Mutation trials on a nanobody against a Bradyrhizobium DUF1963 domain-containing protein

Target sequence: MTPLMERLLERLQTGWRPKADEIDMRFPQRAMARWEFWPSRHASRPHMLIAGWPVDDDGAWPQFTEQVLWIDEDLEWALCEDGFWWL

Starting nanobody sequence: EVQLVESGGGLVQAGDSLRLSCTASGRTFSILPMAWFRQAPGKEREFVSVINGALGSTDYADSVRGRFSISADSAKNTVYLQMNSLKPEDTAVYYCAVSNILILDGLNGPSSFRHWGQGTQVTVSS

The predicted pose of the binder on its target:
């Protein structure tokens, strides 16, 4: 996890919630359609992923986020190790 | 709107067992970590245990490890705390809580949990 991700998590824990212009600074940002939660129950590293189709990706197969770190209460976005995902 | 309802508290003797339940209302809490905290009179709220049932991950405070067991029933949005070999120092109000943070490592501070139940009293007499 990068130092930027750590700082973002600390802000979220204070009750702060992002607006689009507050997140677009130096984080990778993508949007995902037709997504679902995908639990990875690996014995040594259980973690949550999101599987779906990134917007503007017309591929036949779904893509996976990296590990989900924080999920929005209204399921409108997620913070993952590979960046911010609009859902 | 999210509500957490604890139940199962009571008065027991040292060495007894007790099982607490916490049921979450609202959608999609089956994927979020749920935790138990406790607060004894005159003390700060302290971490007891946390589970993410979708991932099968658990953690415990050292003071309860081996005596308490946390489990989940995702179909019922319910988390249980089985408390065995109870001691007078386990006397406290036990609170259920939910976090939006999906990594359990270090997820033991009250500030990491946004939704809390009303608490259920556990009293362990000598």
């Amino acid at each position: 996890m990068t130092p930027l991700m750590e700082r973002l998590l600390e802000r979220l824990q204070t009750g702060w919630r992002p607006k689009a212009d507050e997140i677009d600074m130096r984080f990778p940002q993508r949007a995902m359609a037709r997504w679902e939660f995908w639990p990875s129950r690996h014995a040594s590293r259980p973690h949550m992923l999101i599987a779906g189709w990134p917007v503007d990706d017309d591929g036949a197969w779904p893509q996976f986020t990296e590990q989900v770190l924080w999920i929005d209460e209204d399921l409108e976005w997620a913070l993952c190790e590979d960046g911010f995902w609009w859902l | 709107e999210v509500q957490l309802v604890e139940s199962g508290g009571g008065l027991v003797q040292a060495g007894d067992s007790l099982r607490l339940s916490c049921t979450a209302s609202g959608r999609t809490f089956s994927i979020l970590p749920m935790a138990w905290f406790r607060q004894a009179p005159g003390k700060e709220r302290e971490f007891v245990s946390v589970i993410n049932g979708a991932l099968g991950s658990t953690d415990y405070a050292d003071s309860v490890r081996g005596r308490f067991s946390i489990s989940a029933d995702s179909a019922k949005n319910t988390v249980y705390l089985q408390m065995n070999s109870l001691k007078p120092e386990d006397t406290a109000v036990y609170y259920c809580a939910v976090s939006n943070i999906l990594i359990l490592d270090g997820l033991n501070g009250p500030s990491s949990f946004r939704h809390w139940g009303q608490g259920t009293q556990v009293t362990v007499s000598s």

The site on the target was built around strand residues, among them F37, P39, R41, M48, L69, W70 and I71, with helix residue Q13 and several loops alongside. Every structure and outcome below was computed, and none was measured in an assay. Residues are numbered sequentially along each chain, not by an antibody scheme.

In the starting model, the binder's CDR3 ran along the target's L69 to I71 strand. Binder N100 and L102 made backbone hydrogen bonds to target I71 and L69, and L102 also lay against target M48, V68 and I71. Binder I101 touched target Q13 and W70, I103 touched target Q67 and L69, and R114 sat near target R17. From CDR1, I31 met target F37 and M48, and L32 met target I71. From CDR2, A54 and L55 reached the target stretch between P39 and M48. Each trial was made on the best design so far, called the template, and compared with it. Mutations always refer to the binder.

Trial 1. The predicted effect of T28V on binding was neutral. T28, in CDR1, had no lasting contact with the target, whereas valine rested against target I71 and L75. Trading a hydroxyl for a methyl suited these nonpolar neighbors, but the added contact brought no clear benefit, and the template kept threonine.

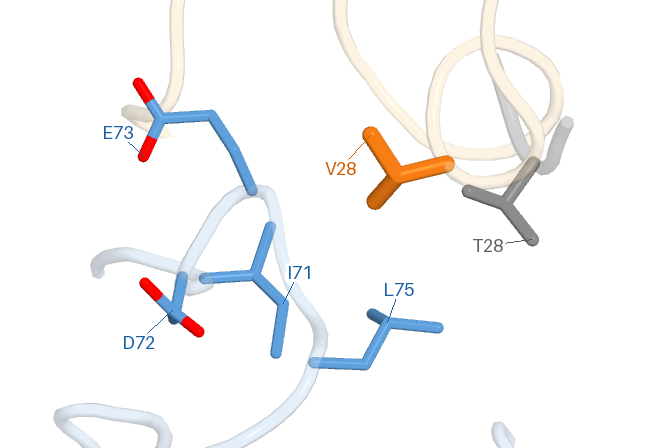
T28V near target I71, D72, E73 and L75, with the old side chain in gray, the new one in orange and target residues in blue. Here and below, any dashes link polar atoms that lie close in one sampled model; the description keeps to bonds found in a majority of the models.

Trial 2. After A54S, the binder showed a loss in predicted affinity relative to the template. A54, in CDR2, had made a backbone hydrogen bond to target R41, and with serine the complex could no longer be modelled with confidence. Serine can offer the same backbone bond, so the contacts did not explain the loss. The extra hydroxyl may have fitted poorly or shifted the loop. Alanine stayed.

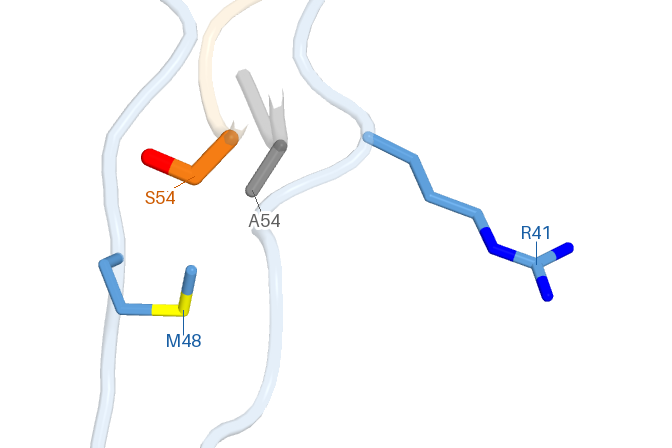
A54S with target R41 and M48.

Trial 3. The L55S+N100H form of the binder was predicted to grip the target less tightly. L55, in CDR2, had nestled among target P39, P46, H47 and M48. N100, in CDR3, had lain against target W70 and hydrogen-bonded to the backbone of target I71 through both its main chain and its side chain. No reliable placement emerged for the double mutant. Serine removed most of a nonpolar side chain and histidine put a ring beside the paired backbones, so either could have been responsible. Neither was kept.

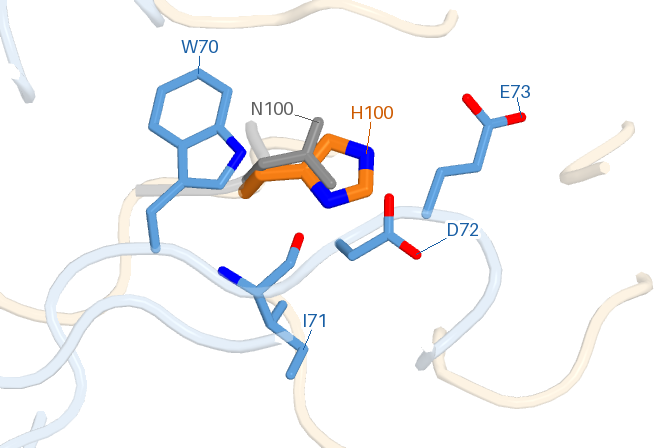
N100H with target W70, I71, D72 and E73.

Trial 4. With L55E, the binder was expected to bind the target less avidly. Leucine's contacts with target P39, P46, H47 and M48 gave way to an uncertain binding pose. Prolines and a methionine offer a carboxylate little to make up for the water it must shed. The likely reading, consistent with the serine in trial 3, was that this patch favored a nonpolar partner. L55 was retained.

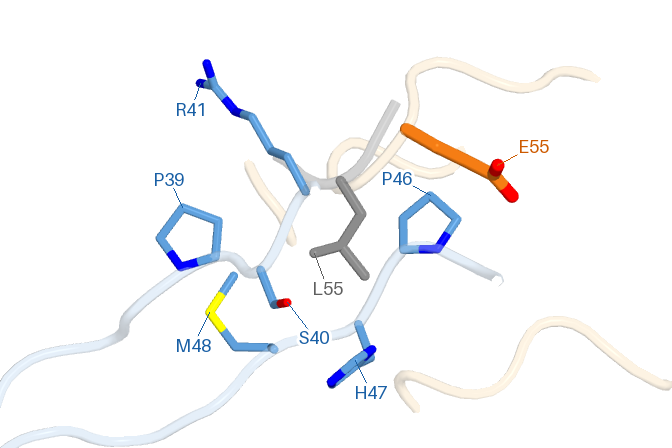
L55E with target P39, S40, R41, P46, H47 and M48.

Trial 5. For G56S, the predicted affinity was essentially unaltered. G56, in CDR2, had made no steady contact, and serine only grazed target R41. The loop apparently had room for a small side chain here but gained nothing useful from it. The template was unchanged.

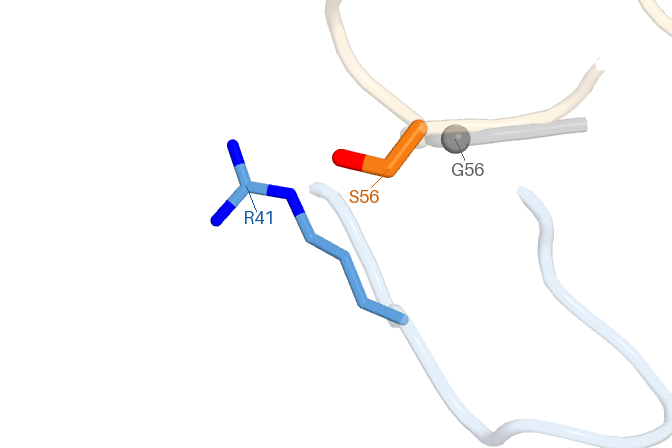
G56S with target R41.

Trial 6. The computed effect of S111R on binding was neutral. Serine at this CDR3 position brushed target Q13, and arginine did no more, despite its length and charge. This suggested a position at the rim of the interface, where a long side chain could remain in solvent. The mutation was not adopted.

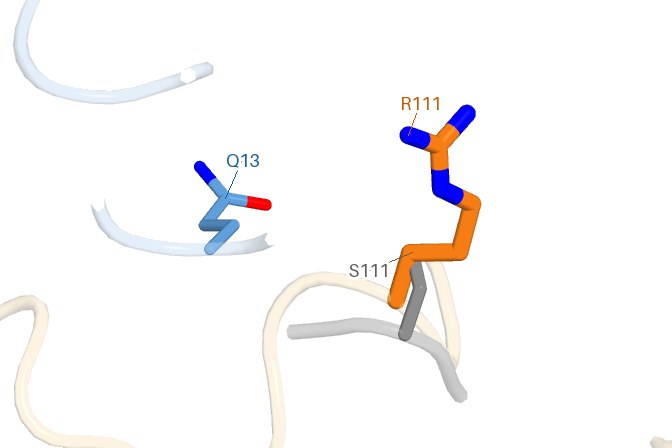
S111R with target Q13.

Trial 7. After I31L+S57E, predicted affinity was on a par with the template. In CDR1, isoleucine had touched target F37 and M48, while leucine kept only F37. In CDR2, S57 had scarcely reached target P46, while glutamate lay against it. Binder T28 also picked up contact with target L75. Small gains and losses may have cancelled, or each mutation may have mattered little. Both were set aside.

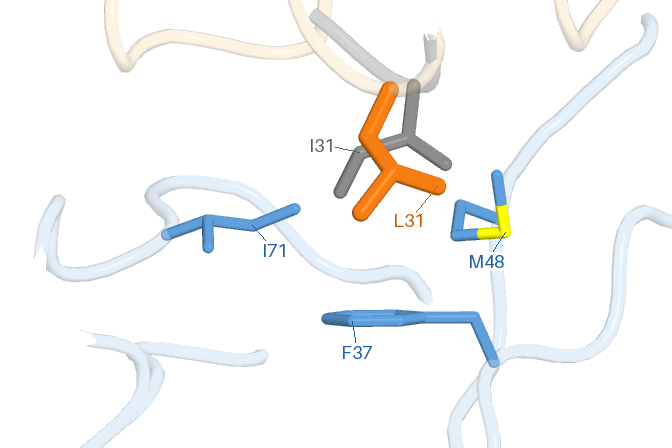
I31L with target F37, M48 and I71.

Trial 8. The R114Q form of the binder was predicted to grip the target more tightly. R114, in CDR3, had held its positive charge close to that of target R17. Glutamine removed the pairing of like charges and settled against target W70. Elsewhere, binder I31 gained contact with target I71, and binder N100 gained a hydrogen bond to target E73. Relief of repulsion was a plausible cause, perhaps helped by closer seating of the loops. The R114Q design became the template.

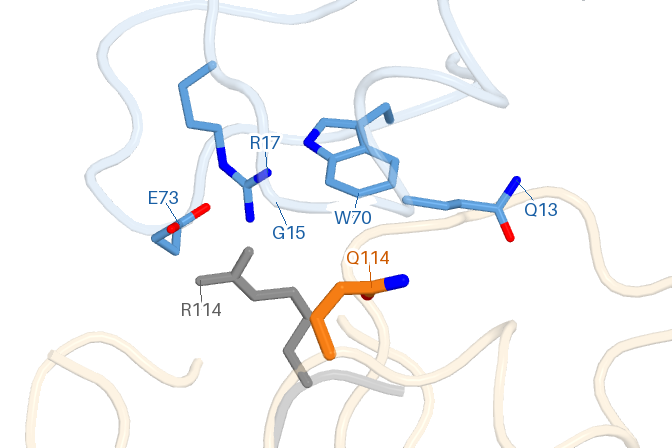
R114Q with target Q13, G15, R17, W70 and E73.

Trial 9. With L55M+Q114E, the binder was expected to bind far less avidly. In the template, L55 touched target P39, H47 and M48, and Q114 touched target W70, but the mutant had no dependable pose. Methionine is nonpolar, though it lacks leucine's branched shape. Glutamate might have been expected to attract target R17, but it also brought a negative charge toward W70 and the acidic target residue E73. The loss could not be assigned to either mutation, and both were discarded.

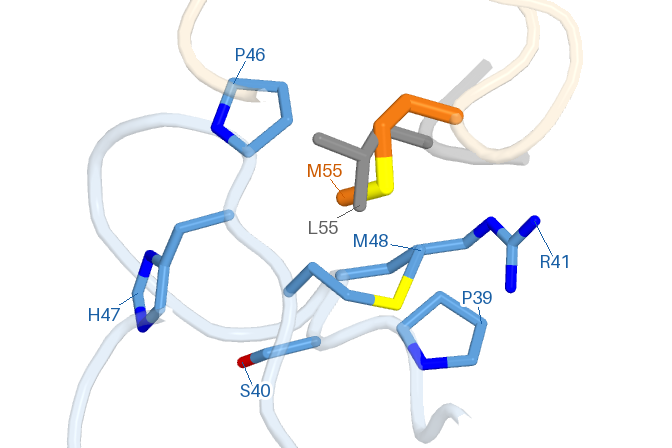
L55M with target P39, S40, R41, P46, H47 and M48.

Trial 10. S111R, now on the template carrying Q114, left predicted affinity about where it was. Serine and arginine again made only glancing contact with target Q13. Removing the nearby binder charge at 114 had apparently not made an arginine here any more useful, and S111 stayed.

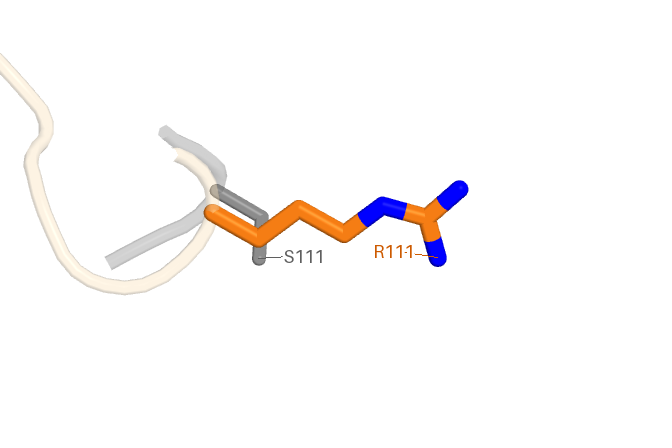
S111R, with no target residue close enough to be drawn.

Trial 11. The predicted effect of I103L on binding was neutral. Isoleucine at this CDR3 position leaned on target L69, and leucine did the same. The two have equal size and similar hydrophobicity, so the exact branching seemed to matter little. The template kept isoleucine.

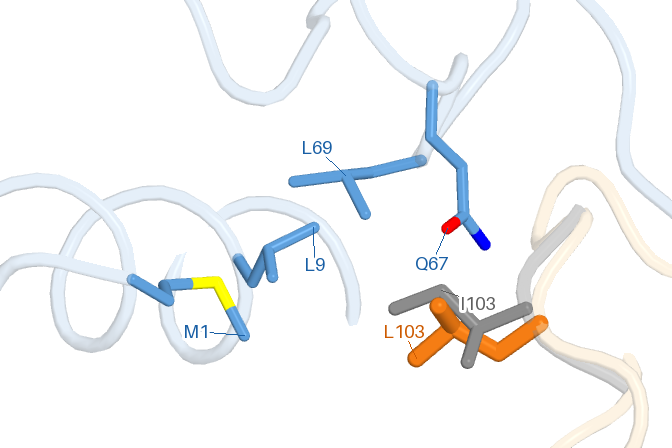
I103L with target M1, L9, Q67 and L69.

Trial 12. After N100M, the binder showed a large gain in predicted affinity over the template. Methionine gave up asparagine's side-chain hydrogen bonds to target E73 and the backbone of target I71. It preserved the main-chain bond with I71 and lay against both W70 and E73 of the target. Binder S112 gained a hydrogen bond to target Q13 and binder H115 gained one to target E73, while binder I31 lost its contact with target I71.

A flexible, nonpolar side chain beside the tryptophan ring was probably worth more than the polar bonds it replaced, since such bonds must compete with water. The new bonds further along CDR3 may also have contributed. N100M joined R114Q in the template.

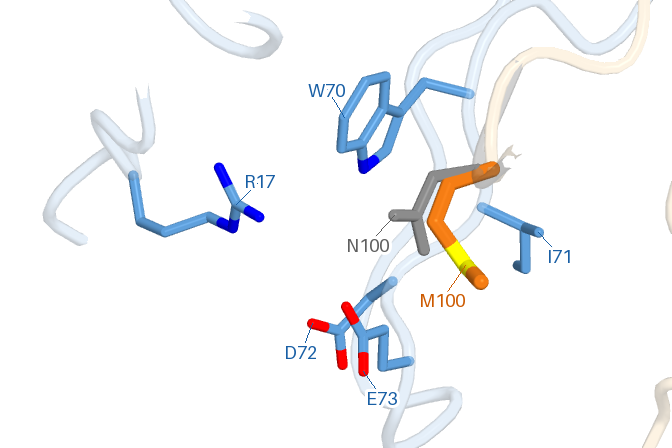
N100M with target R17, W70, I71, D72 and E73.

Trial 13. The I103T form of the binder was predicted to grip the target less tightly. Isoleucine's packing against target L69 dwindled to faint contacts with target Q67, V68 and L69. Threonine branches at the same carbon as isoleucine but is smaller and polar. Since leucine had been tolerated, nonpolar bulk appeared to be what counted. I103 was retained.

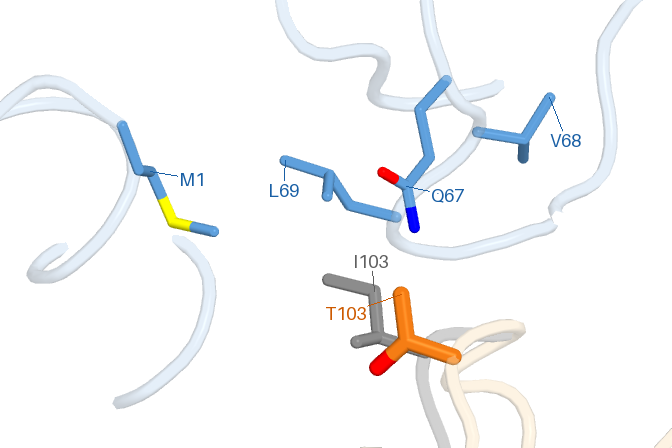
I103T with target M1, Q67, V68 and L69.

Trial 14. With R27H+S112N, the binder was expected to bind less avidly. R27, in CDR1, had lightly touched target D74 and L75, and histidine held no steady contact. In CDR3, asparagine kept the hydrogen bond that S112 had made to target Q13, but binder H115 no longer packed against target E73. The loss could have come from either loop, and the pair was dropped.

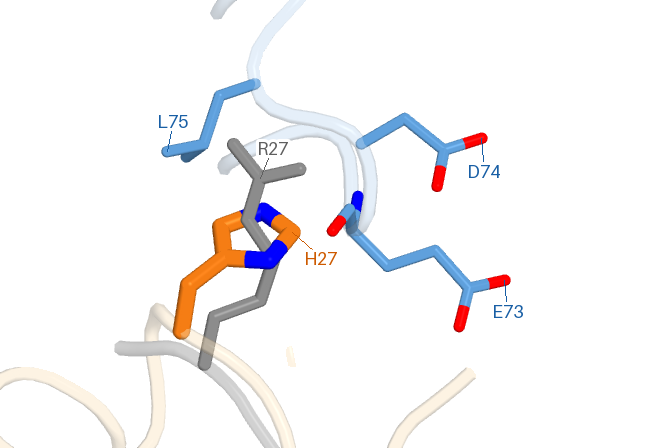
R27H with target E73, D74 and L75.

Trial 15. For M100V, the predicted affinity was severely compromised. Methionine had covered target W70 and E73 while its backbone bonded to target I71, and with valine no trustworthy complex was obtained. Hydrophobicity alone was evidently insufficient, since even polar asparagine had supported a pose. Valine is short and branches right next to the backbone, so it may have lacked reach or crowded the main-chain pairing. M100 stayed.

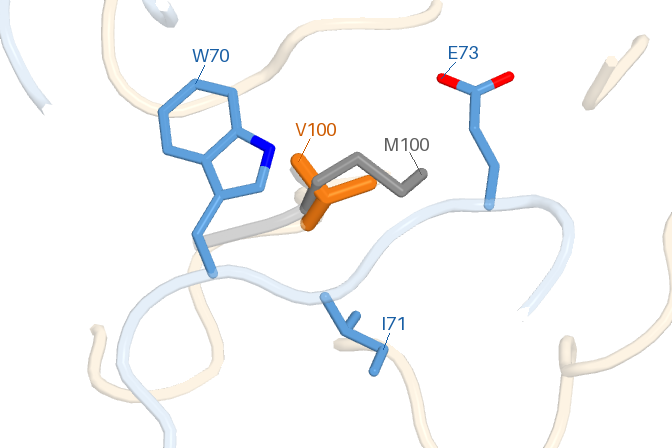
M100V with target W70, I71 and E73.

Trial 16. The computed effect of R27K on binding was neutral. Lysine kept the positive charge but lost arginine's slight contact with target D74 and L75. That contact therefore seemed to contribute little, and the template remained as it was.

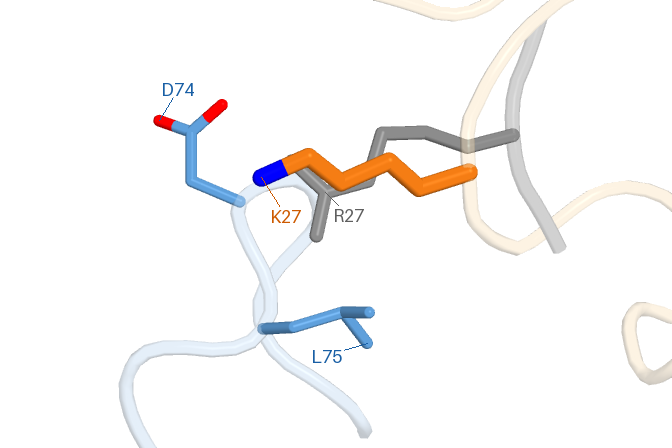
R27K with target D74 and L75.

Trial 17. After R27H alone, predicted affinity stayed level with the template. Like lysine, histidine let go of target D74 and L75, so neither that contact nor a full positive charge appeared necessary. This pointed to S112N, alone or in combination, as the source of the loss in trial 14. Its larger side chain may have disturbed the end of CDR3 even while holding target Q13. R27 was left in place.

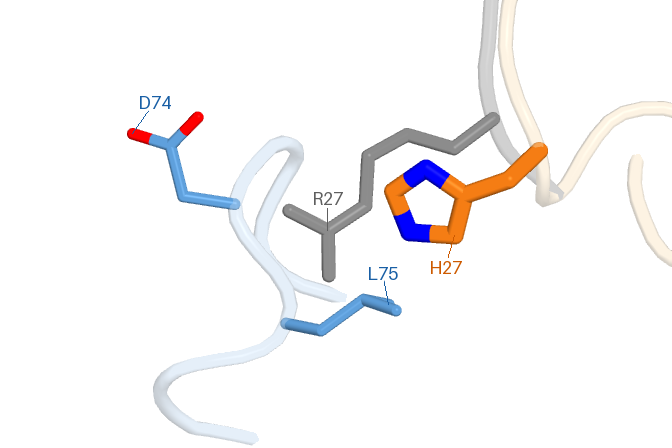
R27H with target D74 and L75.

Trial 18. The I103N form of the binder was predicted to grip the target less tightly. Asparagine lost the contact with target L69 and only skimmed target Q67. It is close to leucine in shape but polar, which strengthened the inference that this position needed a hydrophobic side chain. Isoleucine was kept.

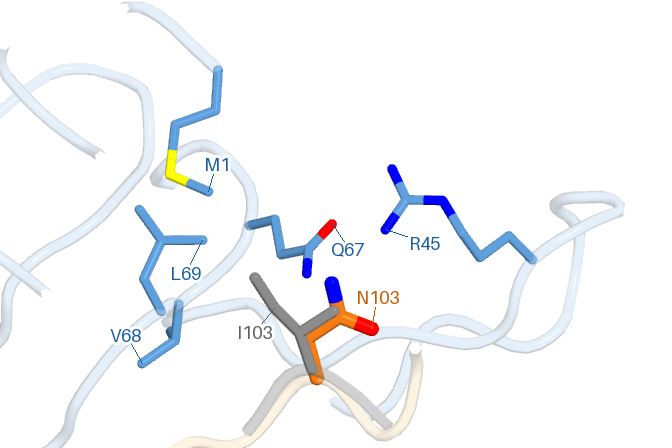
I103N with target M1, R45, Q67, V68 and L69.

Trial 19. With T28L+M34H, the binder was expected to bind the target more avidly. In this template T28 already touched target L75, and leucine kept that contact while extending to target F37. Position 34, also in CDR1, had no steady target contact as either methionine or histidine. Leucine's reach to the aromatic ring, which valine had not achieved in trial 1, was a plausible explanation. Neither mutation was tested alone, however, and H34 could have acted indirectly on the loop's shape. Both were carried forward.

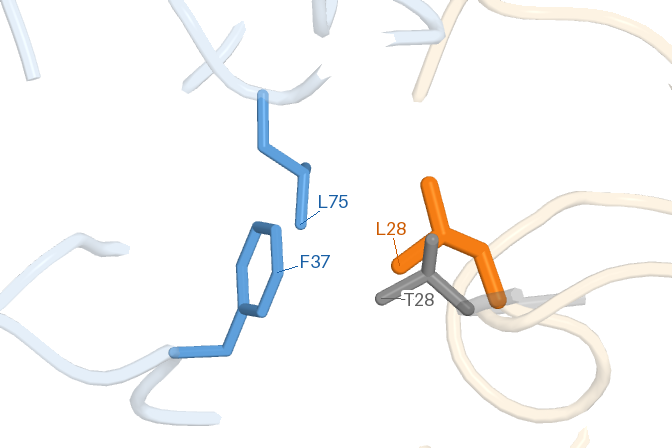
T28L with target F37 and L75.

The best design overall carried T28L+M34H+N100M+R114Q. It was predicted to bind far better than the starting nanobody, and its interface was modelled with confidence.

Final nanobody sequence: EVQLVESGGGLVQAGDSLRLSCTASGRLFSILPHAWFRQAPGKEREFVSVINGALGSTDYADSVRGRFSISADSAKNTVYLQMNSLKPEDTAVYYCAVSMILILDGLNGPSSFQHWGQGTQVTVSS

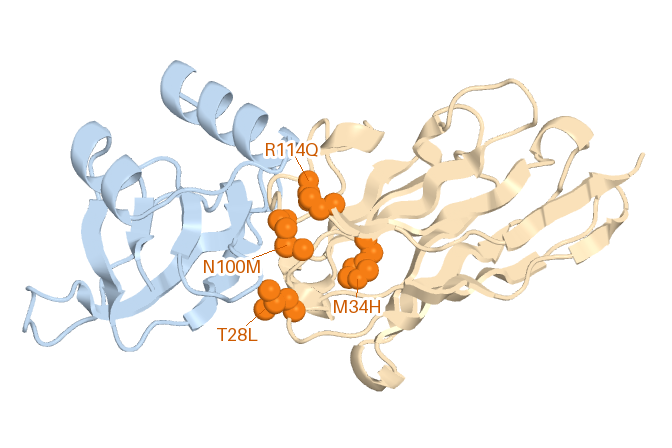
The whole final complex, with the target in pale blue, the binder in pale orange and the side chains that differ from the start as orange spheres.

Taken together, the predictions favored a CDR3 that paired its backbone with target L69 and I71, through binder positions 102 and 100, and covered that strand with nonpolar side chains. Position 100 did best with long, flexible methionine against target W70 and E73, and position 103 with isoleucine or leucine against target L69. Binder I101 and L102 stayed in the interface but were never varied. Further along, the models favored neutral glutamine at 114, near target W70 and R17, with binder S112 and H115 hydrogen-bonding to target Q13 and E73.

In the other loops, the favored arrangement placed binder L55 among target P39, P46, H47 and M48, with A54 beside it bonding to target R41. Binder L28 and I31 covered target F37, L75 and M48, although the benefit of L28 was seen only together with H34. Binder positions 27, 56 and 111 tolerated the substitutions tried and offered no gain.

The predictions argued against arginine at 114, valine at 100, polar residues at 103, glutamate at 55, serine at 54 and probably asparagine at 112. Every design that replaced L55 fared worse, though serine and methionine were tried only alongside other mutations. In these models the target mostly rewarded well-fitted nonpolar side chains around intact backbone hydrogen bonds, with no like charge facing its R17.